Q: The target is the bacterial small ribosomal subunit protein bS18.

Target sequence: MTTANTNETAAAAAAKNRRNKKKKRVCAFCADNIDRIDYKDVARLRKYITERGKILPRRITGNCARHQRQLTKAIKRARQIALLPYTVE

Starting antibody Fv, numbered sequentially along each chain: VH: QVQLVQSGAEVKKPGSSVKVSCKASGGNFRGDAIHWVRQAPGQGLEWMGIIAILVGRSYYNQRFKGRVTITADESTSTAYMELSSLRSEDTAVYYCARTDIEDDSGFYIDVWGQGTLVTVSS VL: DIVMTQTPLSLSVTPGQPASISCRSSQSLLDSDGDNRLHWYLQKPGQSPQLLIYEASNRFSGVPDRFSGSGSGTDFTLKISRVEAEDVGVYYCMQSSKPPRTFGQGTKLEIK

Backbone model:
Amino acid sequence: MTTANTNETAAAAAAKNRRNKKKKRVCAFCADNIDRIDYKDVARLRKYITERGKILPRRITGNCARHQRQLTKAIKRARQIALLPYTVE
Amino acid sequence: QVQLVQSGAEVKKPGSSVKVSCKASGGNFRGDAIHWVRQAPGQGLEWMGIIAILVGRSYYNQRFKGRVTITADESTSTAYMELSSLRSEDTAVYYCARTDIEDDSGFYIDVWGQGTLVTVSS
Amino acid sequence: DIVMTQTPLSLSVTPGQPASISCRSSQSLLDSDGDNRLHWYLQKPGQSPQLLIYEASNRFSGVPDRFSGSGSGTDFTLKISRVEAEDVGVYYCMQSSKPPRTFGQGTKLEIK
Repeated sequence: MTTANTNETAAAAAAKNRRNKKKKRVCAFCADNIDRIDYKDVARLRKYITERGKILPRRITGNCARHQRQLTKAIKRARQIALLPYTVE
Repeated sequence: QVQLVQSGAEVKKPGSSVKVSCKASGGNFRGDAIHWVRQAPGQGLEWMGIIAILVGRSYYNQRFKGRVTITADESTSTAYMELSSLRSEDTAVYYCARTDIEDDSGFYIDVWGQGTLVTVSS
Repeated sequence: DIVMTQTPLSLSVTPGQPASISCRSSQSLLDSDGDNRLHWYLQKPGQSPQLLIYEASNRFSGVPDRFSGSGSGTDFTLKISRVEAEDVGVYYCMQSSKPPRTFGQGTKLEIK
């Protein structure tokens, strides 16, 4: 909770700039306040696989490390129960 | 309590097809994944494939190489397995079985149908 | 495919005595959440298989507490502390880690 509504000092501006630079790689799941990725949410998961069913890498998705790990697990789980296409490799 | 009731025994000639039905009751069919597993006489269990009812997607064991088709009809809460180009080696008891995807499960099968004997003979 | 190997393939036990069945997988069945994708089933004579143990060690609802499961990764054990006449049948382990799902060969348990 911010106690300083006027924290626009040079140090505060620098901290904001670092936060803003991090936000350029904003994790979509963090932005949506999603704590746990539901493997049954097929429509959401499909956004993160290619047409061949490969999981998009983090450099493409922009997700934070925590959510990228959850996303990978959810997609693999959904494949195992046929909710998502299983990639043949 | 979920129950799976299968269609009756069938006798088929080599080269023909069989379609076995599996009617689910007592639960939420859309929340099921339905497996098909067969057992030749005196033999072990062989997994054939699965359908996720929620999305209608099926996966098959590659050992059957396109001979098996698994489908479902939500309006009747019934899953189907069709096996084509039958051979005598396909003589077996065919089971449907389910995994409840609504539980945070480890993908175990918790309910089995009674089995359907399919005999392939000339 | 993940190969599941059960030992022994046949077991003859005096009532009241313990029984132990081993299941080994060709690949680890441990998932990233720490759960083993290994399940045990019993097929009594003339019946469909029934679930006994899920995720290596959890007894399914209604299963007597004389049944227990243990192990992790590739090496799993089903134990029956005191075999009863109703325990006869064929025991199968099954993995749900990677398609296709695969079963062990089965272990036939008989009463001496």

A: Every structure and outcome discussed here is a computed prediction, not a measurement.

Q: In the first round, is the heavy-chain T99L variant predicted to bind more tightly than the starting design?

A: No, less tightly, so the starting design remains the running best. In CDR-H3, threonine rests against target I81. With leucine, the complex cannot be placed reliably, perhaps because the larger side chain lacks room.

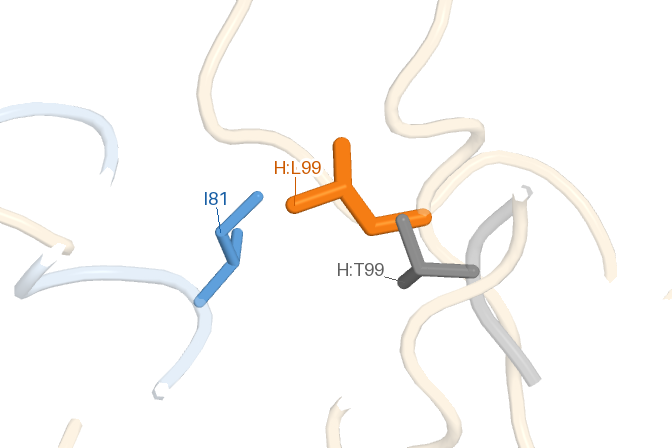
Heavy-chain T99L beside target I81, with the old side chain gray, the new one orange and the target blue. Here and below, any dashes link polar atoms that lie close in one sampled model; the discussion ignores those that don't recur across predictions.

Q: Gain, loss or no change from heavy-chain F107L with light-chain S32D?

A: A predicted gain, and both changes carry forward. In CDR-H3, leucine keeps phenylalanine's contacts with target Y39 and R77 but gives up Q80 and I81. In CDR-L1, serine only grazes target K73, whereas aspartate forms a salt bridge with K76. An acid plausibly suits this basic helix, though neither change is tested alone.

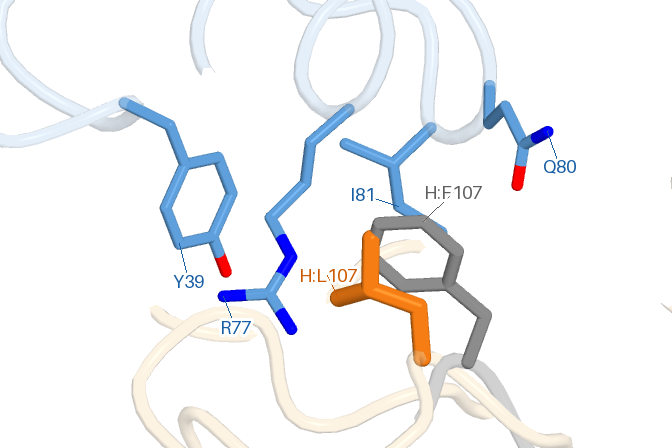
Heavy-chain F107L with target Y39, R77, Q80 and I81.

Q: Where does heavy-chain A52I land relative to the running best?

A: Far below it in the prediction. This CDR-H2 alanine nestles against target A82 and L83, and the isoleucine variant has no dependable pose. The space may be too tight for a branched side chain.

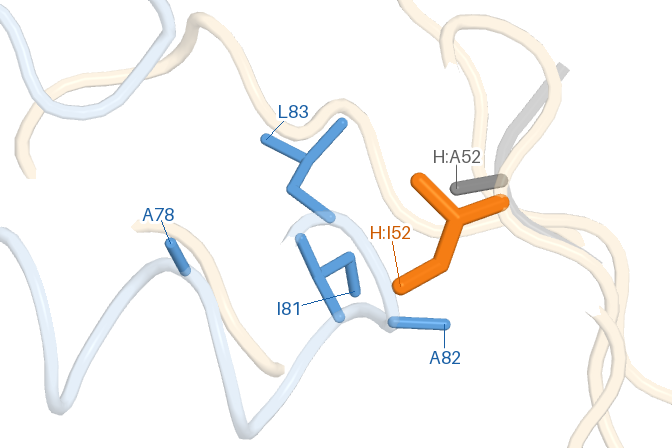
Heavy-chain A52I overlaid on the earlier design's pose, near target I81, A82 and L83.

Q: How would heavy-chain A52Y with light-chain D33E affect the interaction?

A: It is predicted to weaken it greatly. Beforehand, the alanine touches target A82 and L83, and the CDR-L1 aspartate pairs with target K73. Afterward, the pose is too uncertain to read. Crowding at heavy-chain position 52 would fit the previous round, but the longer acid may contribute.

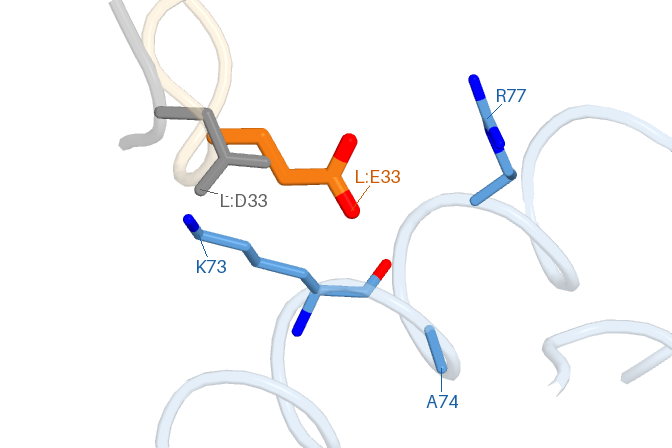
Light-chain D33E overlaid on the earlier design's pose, near target K73, A74 and R77.

Q: Is the heavy-chain I101L variant expected to bind more tightly than the running best?

A: No, less tightly. Both CDR-H3 residues make a backbone hydrogen bond to target Y39 and touch I81 and L83, but leucine loses the contact with K40. A new salt bridge from light-chain D33 to target R77 does not compensate. Since the side chains are isomers, shape probably matters here.

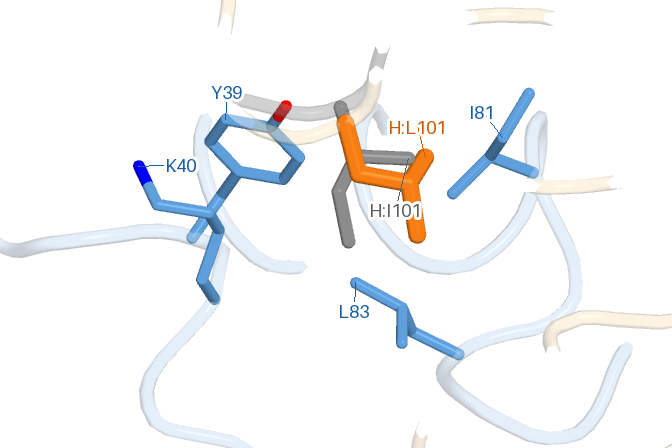
Heavy-chain I101L with target Y39, K40, I81 and L83.

Q: Gain, loss or no change from heavy-chain I50M?

A: A predicted loss. In CDR-H2, methionine keeps isoleucine's contact with target I81 and adds A82, while heavy-chain A52 loses touch with target L83. The longer side chain may disturb its neighbor's fit.

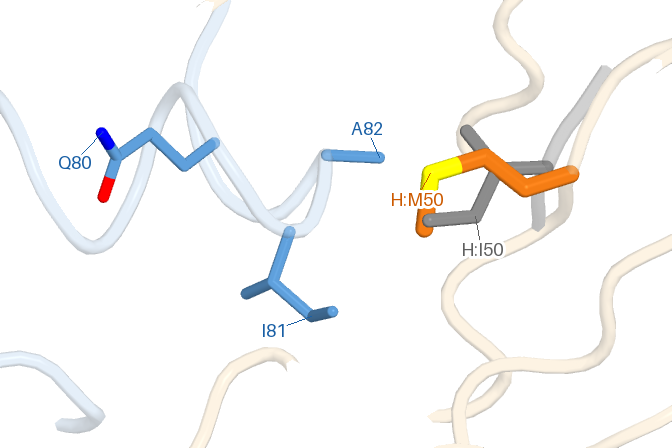
Heavy-chain I50M with target Q80, I81 and A82.

Q: Where does heavy-chain D104E land relative to the running best?

A: Above it in the prediction, so it is kept. This CDR-H3 position retains its backbone hydrogen bond to target R77, and glutamate adds salt bridges to R36 and K40 and contact with Y39. Heavy-chain E102 also pairs with target K40. The extra reach toward positive charges seems to outweigh approaching the target's acidic D38.

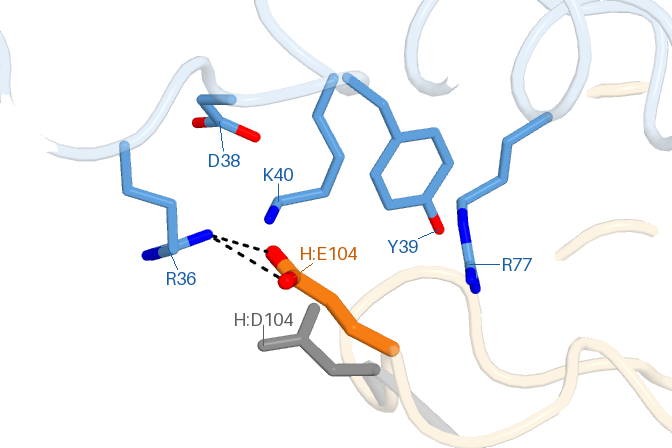
Heavy-chain D104E with target R36, D38, Y39, K40 and R77.

Q: How would light-chain P99L alter the interaction?

A: It is predicted to strengthen it, and it joins the running best. In CDR-L3, proline touches only target Y86. Leucine also reaches Q80 and A82 and makes a backbone hydrogen bond to Y86, plausibly using the amide hydrogen that proline lacks. The gain comes despite heavy-chain R57 and Y59 losing hydrogen bonds to the target backbone.

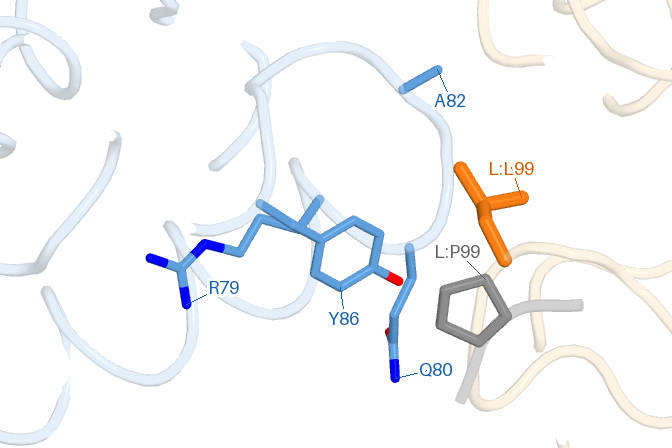
Light-chain P99L with target Q80, A82 and Y86.

Q: With heavy-chain A52I and I101W together, is binding predicted to be tighter than in the running best?

A: No, far less tight. The original residues both lie against target L83, and enlarging both leaves no trustworthy pose. Heavy-chain A52I is already very damaging alone, so tryptophan's share is unclear.

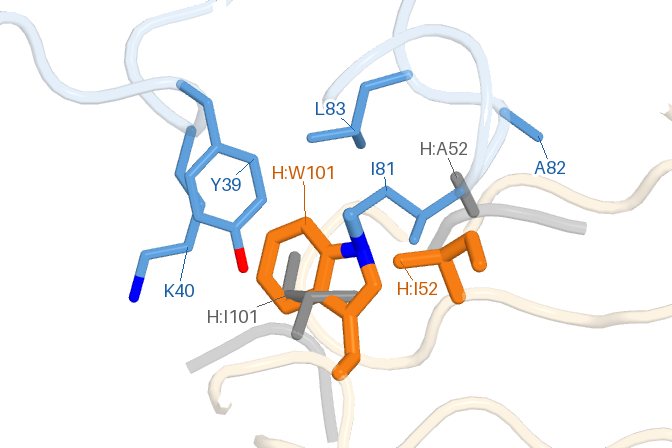
Heavy-chain I101W and A52I with target Y39, K40, I81, A82 and L83.

Q: Gain, loss or no change from light-chain K98Q?

A: Essentially no predicted change, so lysine stays. Either residue at this CDR-L3 position only brushes target Y86, which suggests the side chain contributes little.

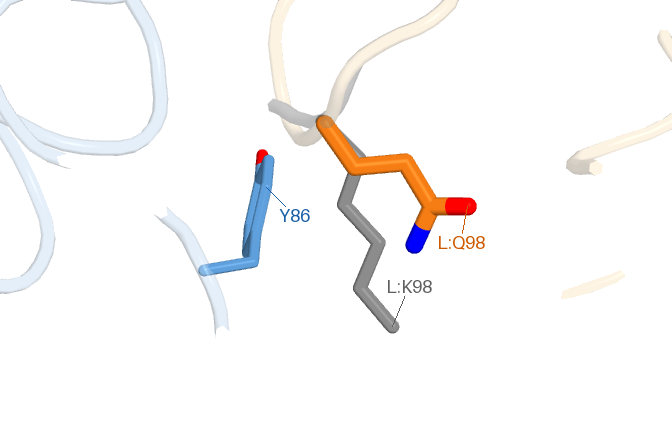
Light-chain K98Q beside target Y86.

Q: Where does heavy-chain I101E with heavy-chain G106W land relative to the running best?

A: Far below it, as modelled. Glutamate keeps the backbone hydrogen bond to target Y39 and adds one to K40, but puts a charge against nonpolar I81 and L83, which is probably costly. Heavy-chain E104 also loses its salt bridge to target R36. Neither glycine nor tryptophan contacts the target steadily, though replacing glycine could reshape the loop, so the blame cannot be divided.

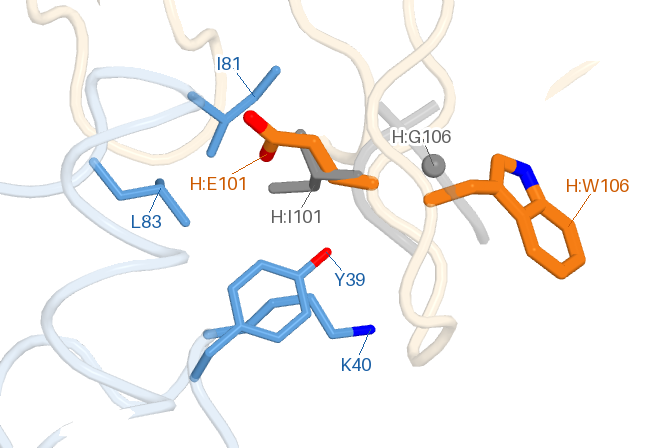
Heavy-chain I101E and G106W with target Y39, K40, I81 and L83.

Q: How would heavy-chain I101Y affect the interaction?

A: It is expected to weaken it. Tyrosine keeps isoleucine's backbone bond to target Y39 and its contacts with K40 and L83, and also leans on Y39 and I81. These contacts do not explain the loss.

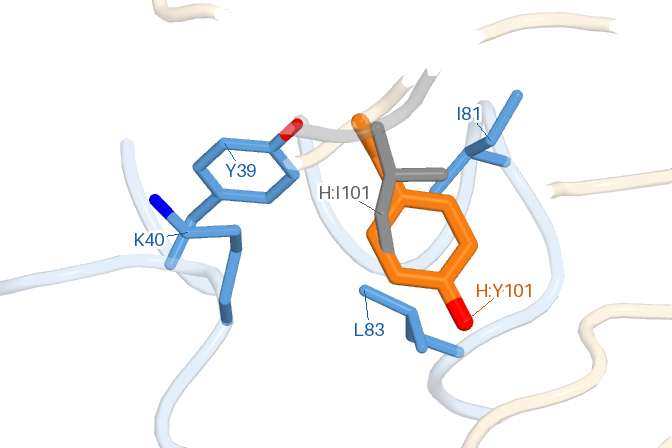
Heavy-chain I101Y with target Y39, K40, I81 and L83.

Q: Is the light-chain D32Y variant predicted to bind more tightly than the running best?

A: No, about as tightly, and aspartate stays. In the current model, aspartate simply rests on target K73. Tyrosine lies against K73 and K76 and hydrogen-bonds to the backbone of K73 and R77, with no evident net benefit.

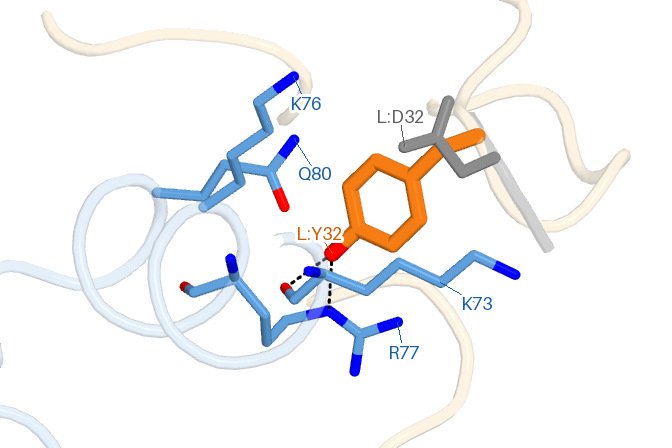
Light-chain D32Y with target K73, K76 and R77.

Q: Gain, loss or no change from light-chain S97L with light-chain L99S?

A: A large predicted loss. Light-chain position 97 loses its backbone hydrogen bond to target Q80, and serine at 99 gives up leucine's hold on target Q80, A82 and Y86. Heavy-chain R57 and Y59 regain bonds to the target backbone, but apparently cannot make up for CDR-L3. Either change, or both, could be responsible.

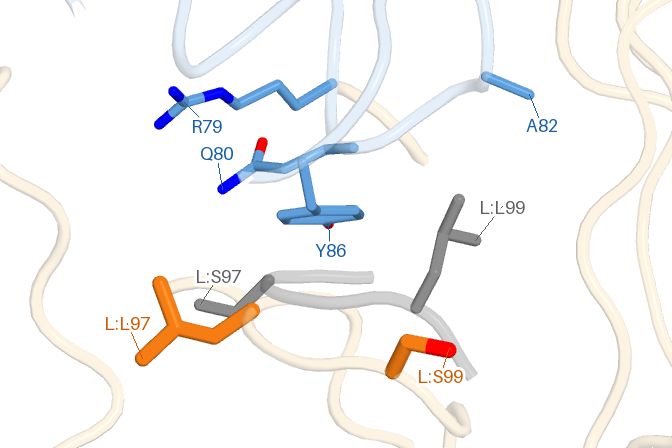
Light-chain S97L and L99S with target Q80, A82 and Y86.

Q: Where does light-chain D33N land relative to the running best?

A: On par in the prediction, so it is not adopted. Aspartate here only skims target K73 and R77, while asparagine hydrogen-bonds to K73. The charge seems dispensable at this position.

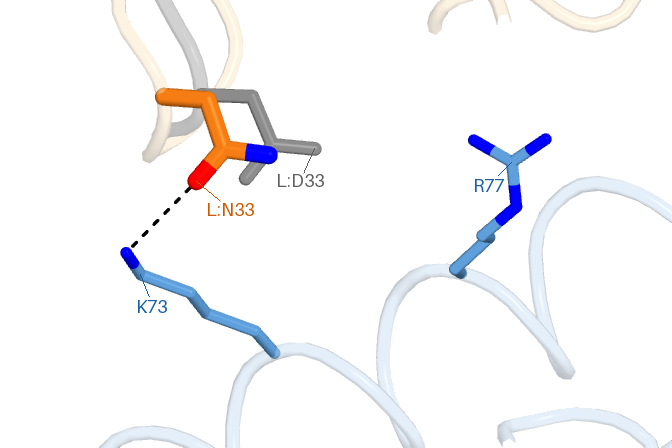
Light-chain D33N with target K73 and R77.

Q: How would heavy-chain L107D alter the interaction?

A: It is predicted to weaken it. Leucine lies across target R77, Q80 and I81, whereas aspartate offers only a hydrogen bond to Q80. Light-chain S97 also loses its bond to target Q80. New polar contacts from light-chain D33 and R101 apparently cannot replace the nonpolar cover.

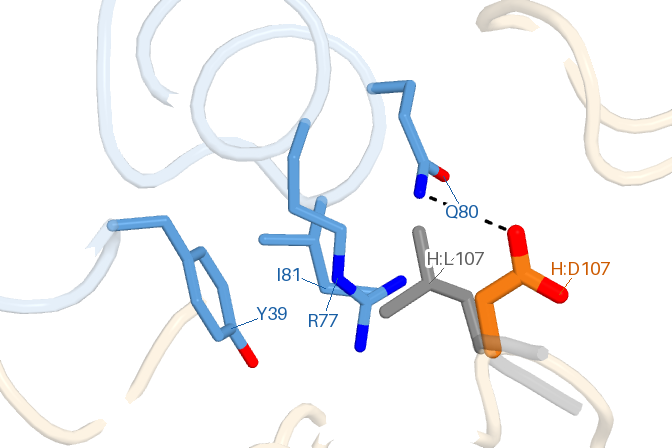
Heavy-chain L107D with target R77, Q80 and I81.

Q: Is the variant with heavy-chain E104P and light-chain R101Y expected to bind more tightly than the running best?

A: Yes, more tightly, and both changes are kept. Proline gives up glutamate's salt bridge to target R36 and backbone bond to R77, but heavy-chain D103 now bonds to target R77 through its own backbone. In CDR-L3, tyrosine preserves arginine's hydrogen bond to the backbone of target Q80, and light-chain R37 gains a bond to that residue. A stiffer loop or less positive charge near a basic target could help, but the two changes are not separated.

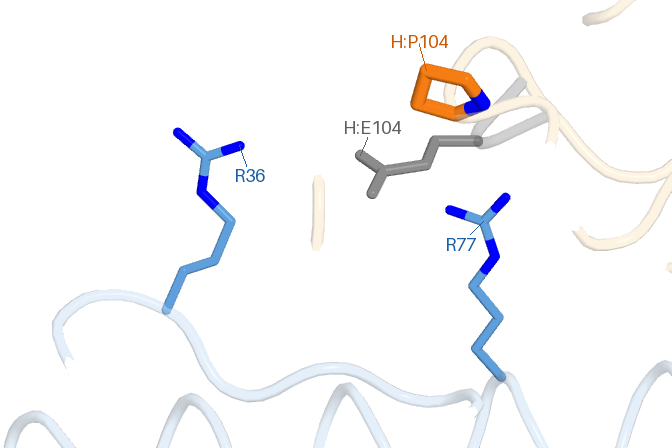
Heavy-chain E104P with target R36 and R77.

Q: Gain, loss or no change from light-chain S97K?

A: No appreciable change is predicted, so serine stays. Both residues bond to target Q80 through their backbone, which may explain the tolerance. Light-chain L99 regains contact with target Q80 without clear benefit.

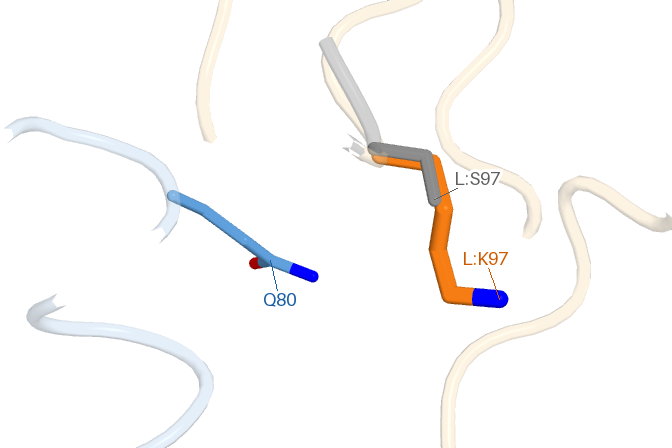
Light-chain S97K beside target Q80.

Q: Which design comes out best overall?

A: The one carrying heavy-chain D104P and F107L with light-chain S32D, P99L and R101Y, relative to the start. Its predicted interface is confident and far better than the starting one.

Its sequence: VH: QVQLVQSGAEVKKPGSSVKVSCKASGGNFRGDAIHWVRQAPGQGLEWMGIIAILVGRSYYNQRFKGRVTITADESTSTAYMELSSLRSEDTAVYYCARTDIEDPSGLYIDVWGQGTLVTVSS VL: DIVMTQTPLSLSVTPGQPASISCRSSQSLLDDDGDNRLHWYLQKPGQSPQLLIYEASNRFSGVPDRFSGSGSGTDFTLKISRVEAEDVGVYYCMQSSKLPYTFGQGTKLEIK

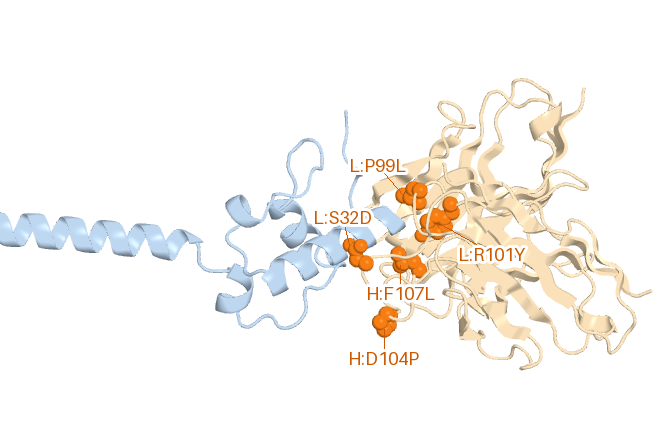
The whole final complex, with the target pale blue, the binder pale orange and side chains that differ from the start as orange spheres.

Q: What does this target want from a binder?

A: The predictions favor closely fitted, mostly nonpolar side chains around target I81, A82 and L83. On the heavy chain, that means a small alanine at 52, isoleucines at 50 and 101, threonine at 99 and leucine at 107. On the light chain, they favor leucine at 99 against target A82 and Y86, with hydrogen bonds to target Q80 from light-chain positions 97 and 101.

The edges look more forgiving. Light-chain acids at 32 and 33 complement target K73 and K76, though tyrosine and asparagine, respectively, do about as well. Heavy-chain position 104 improves with glutamate, and the design improves again with proline there alongside light-chain Y101.

The predictions argue against bulk at heavy-chain 52 or 99, methionine at heavy-chain 50, replacing heavy-chain I101, and acids against the nonpolar patch. Extra contacts alone are a poor guide, because in the center of this interface the predictions appear to favor a matching shape.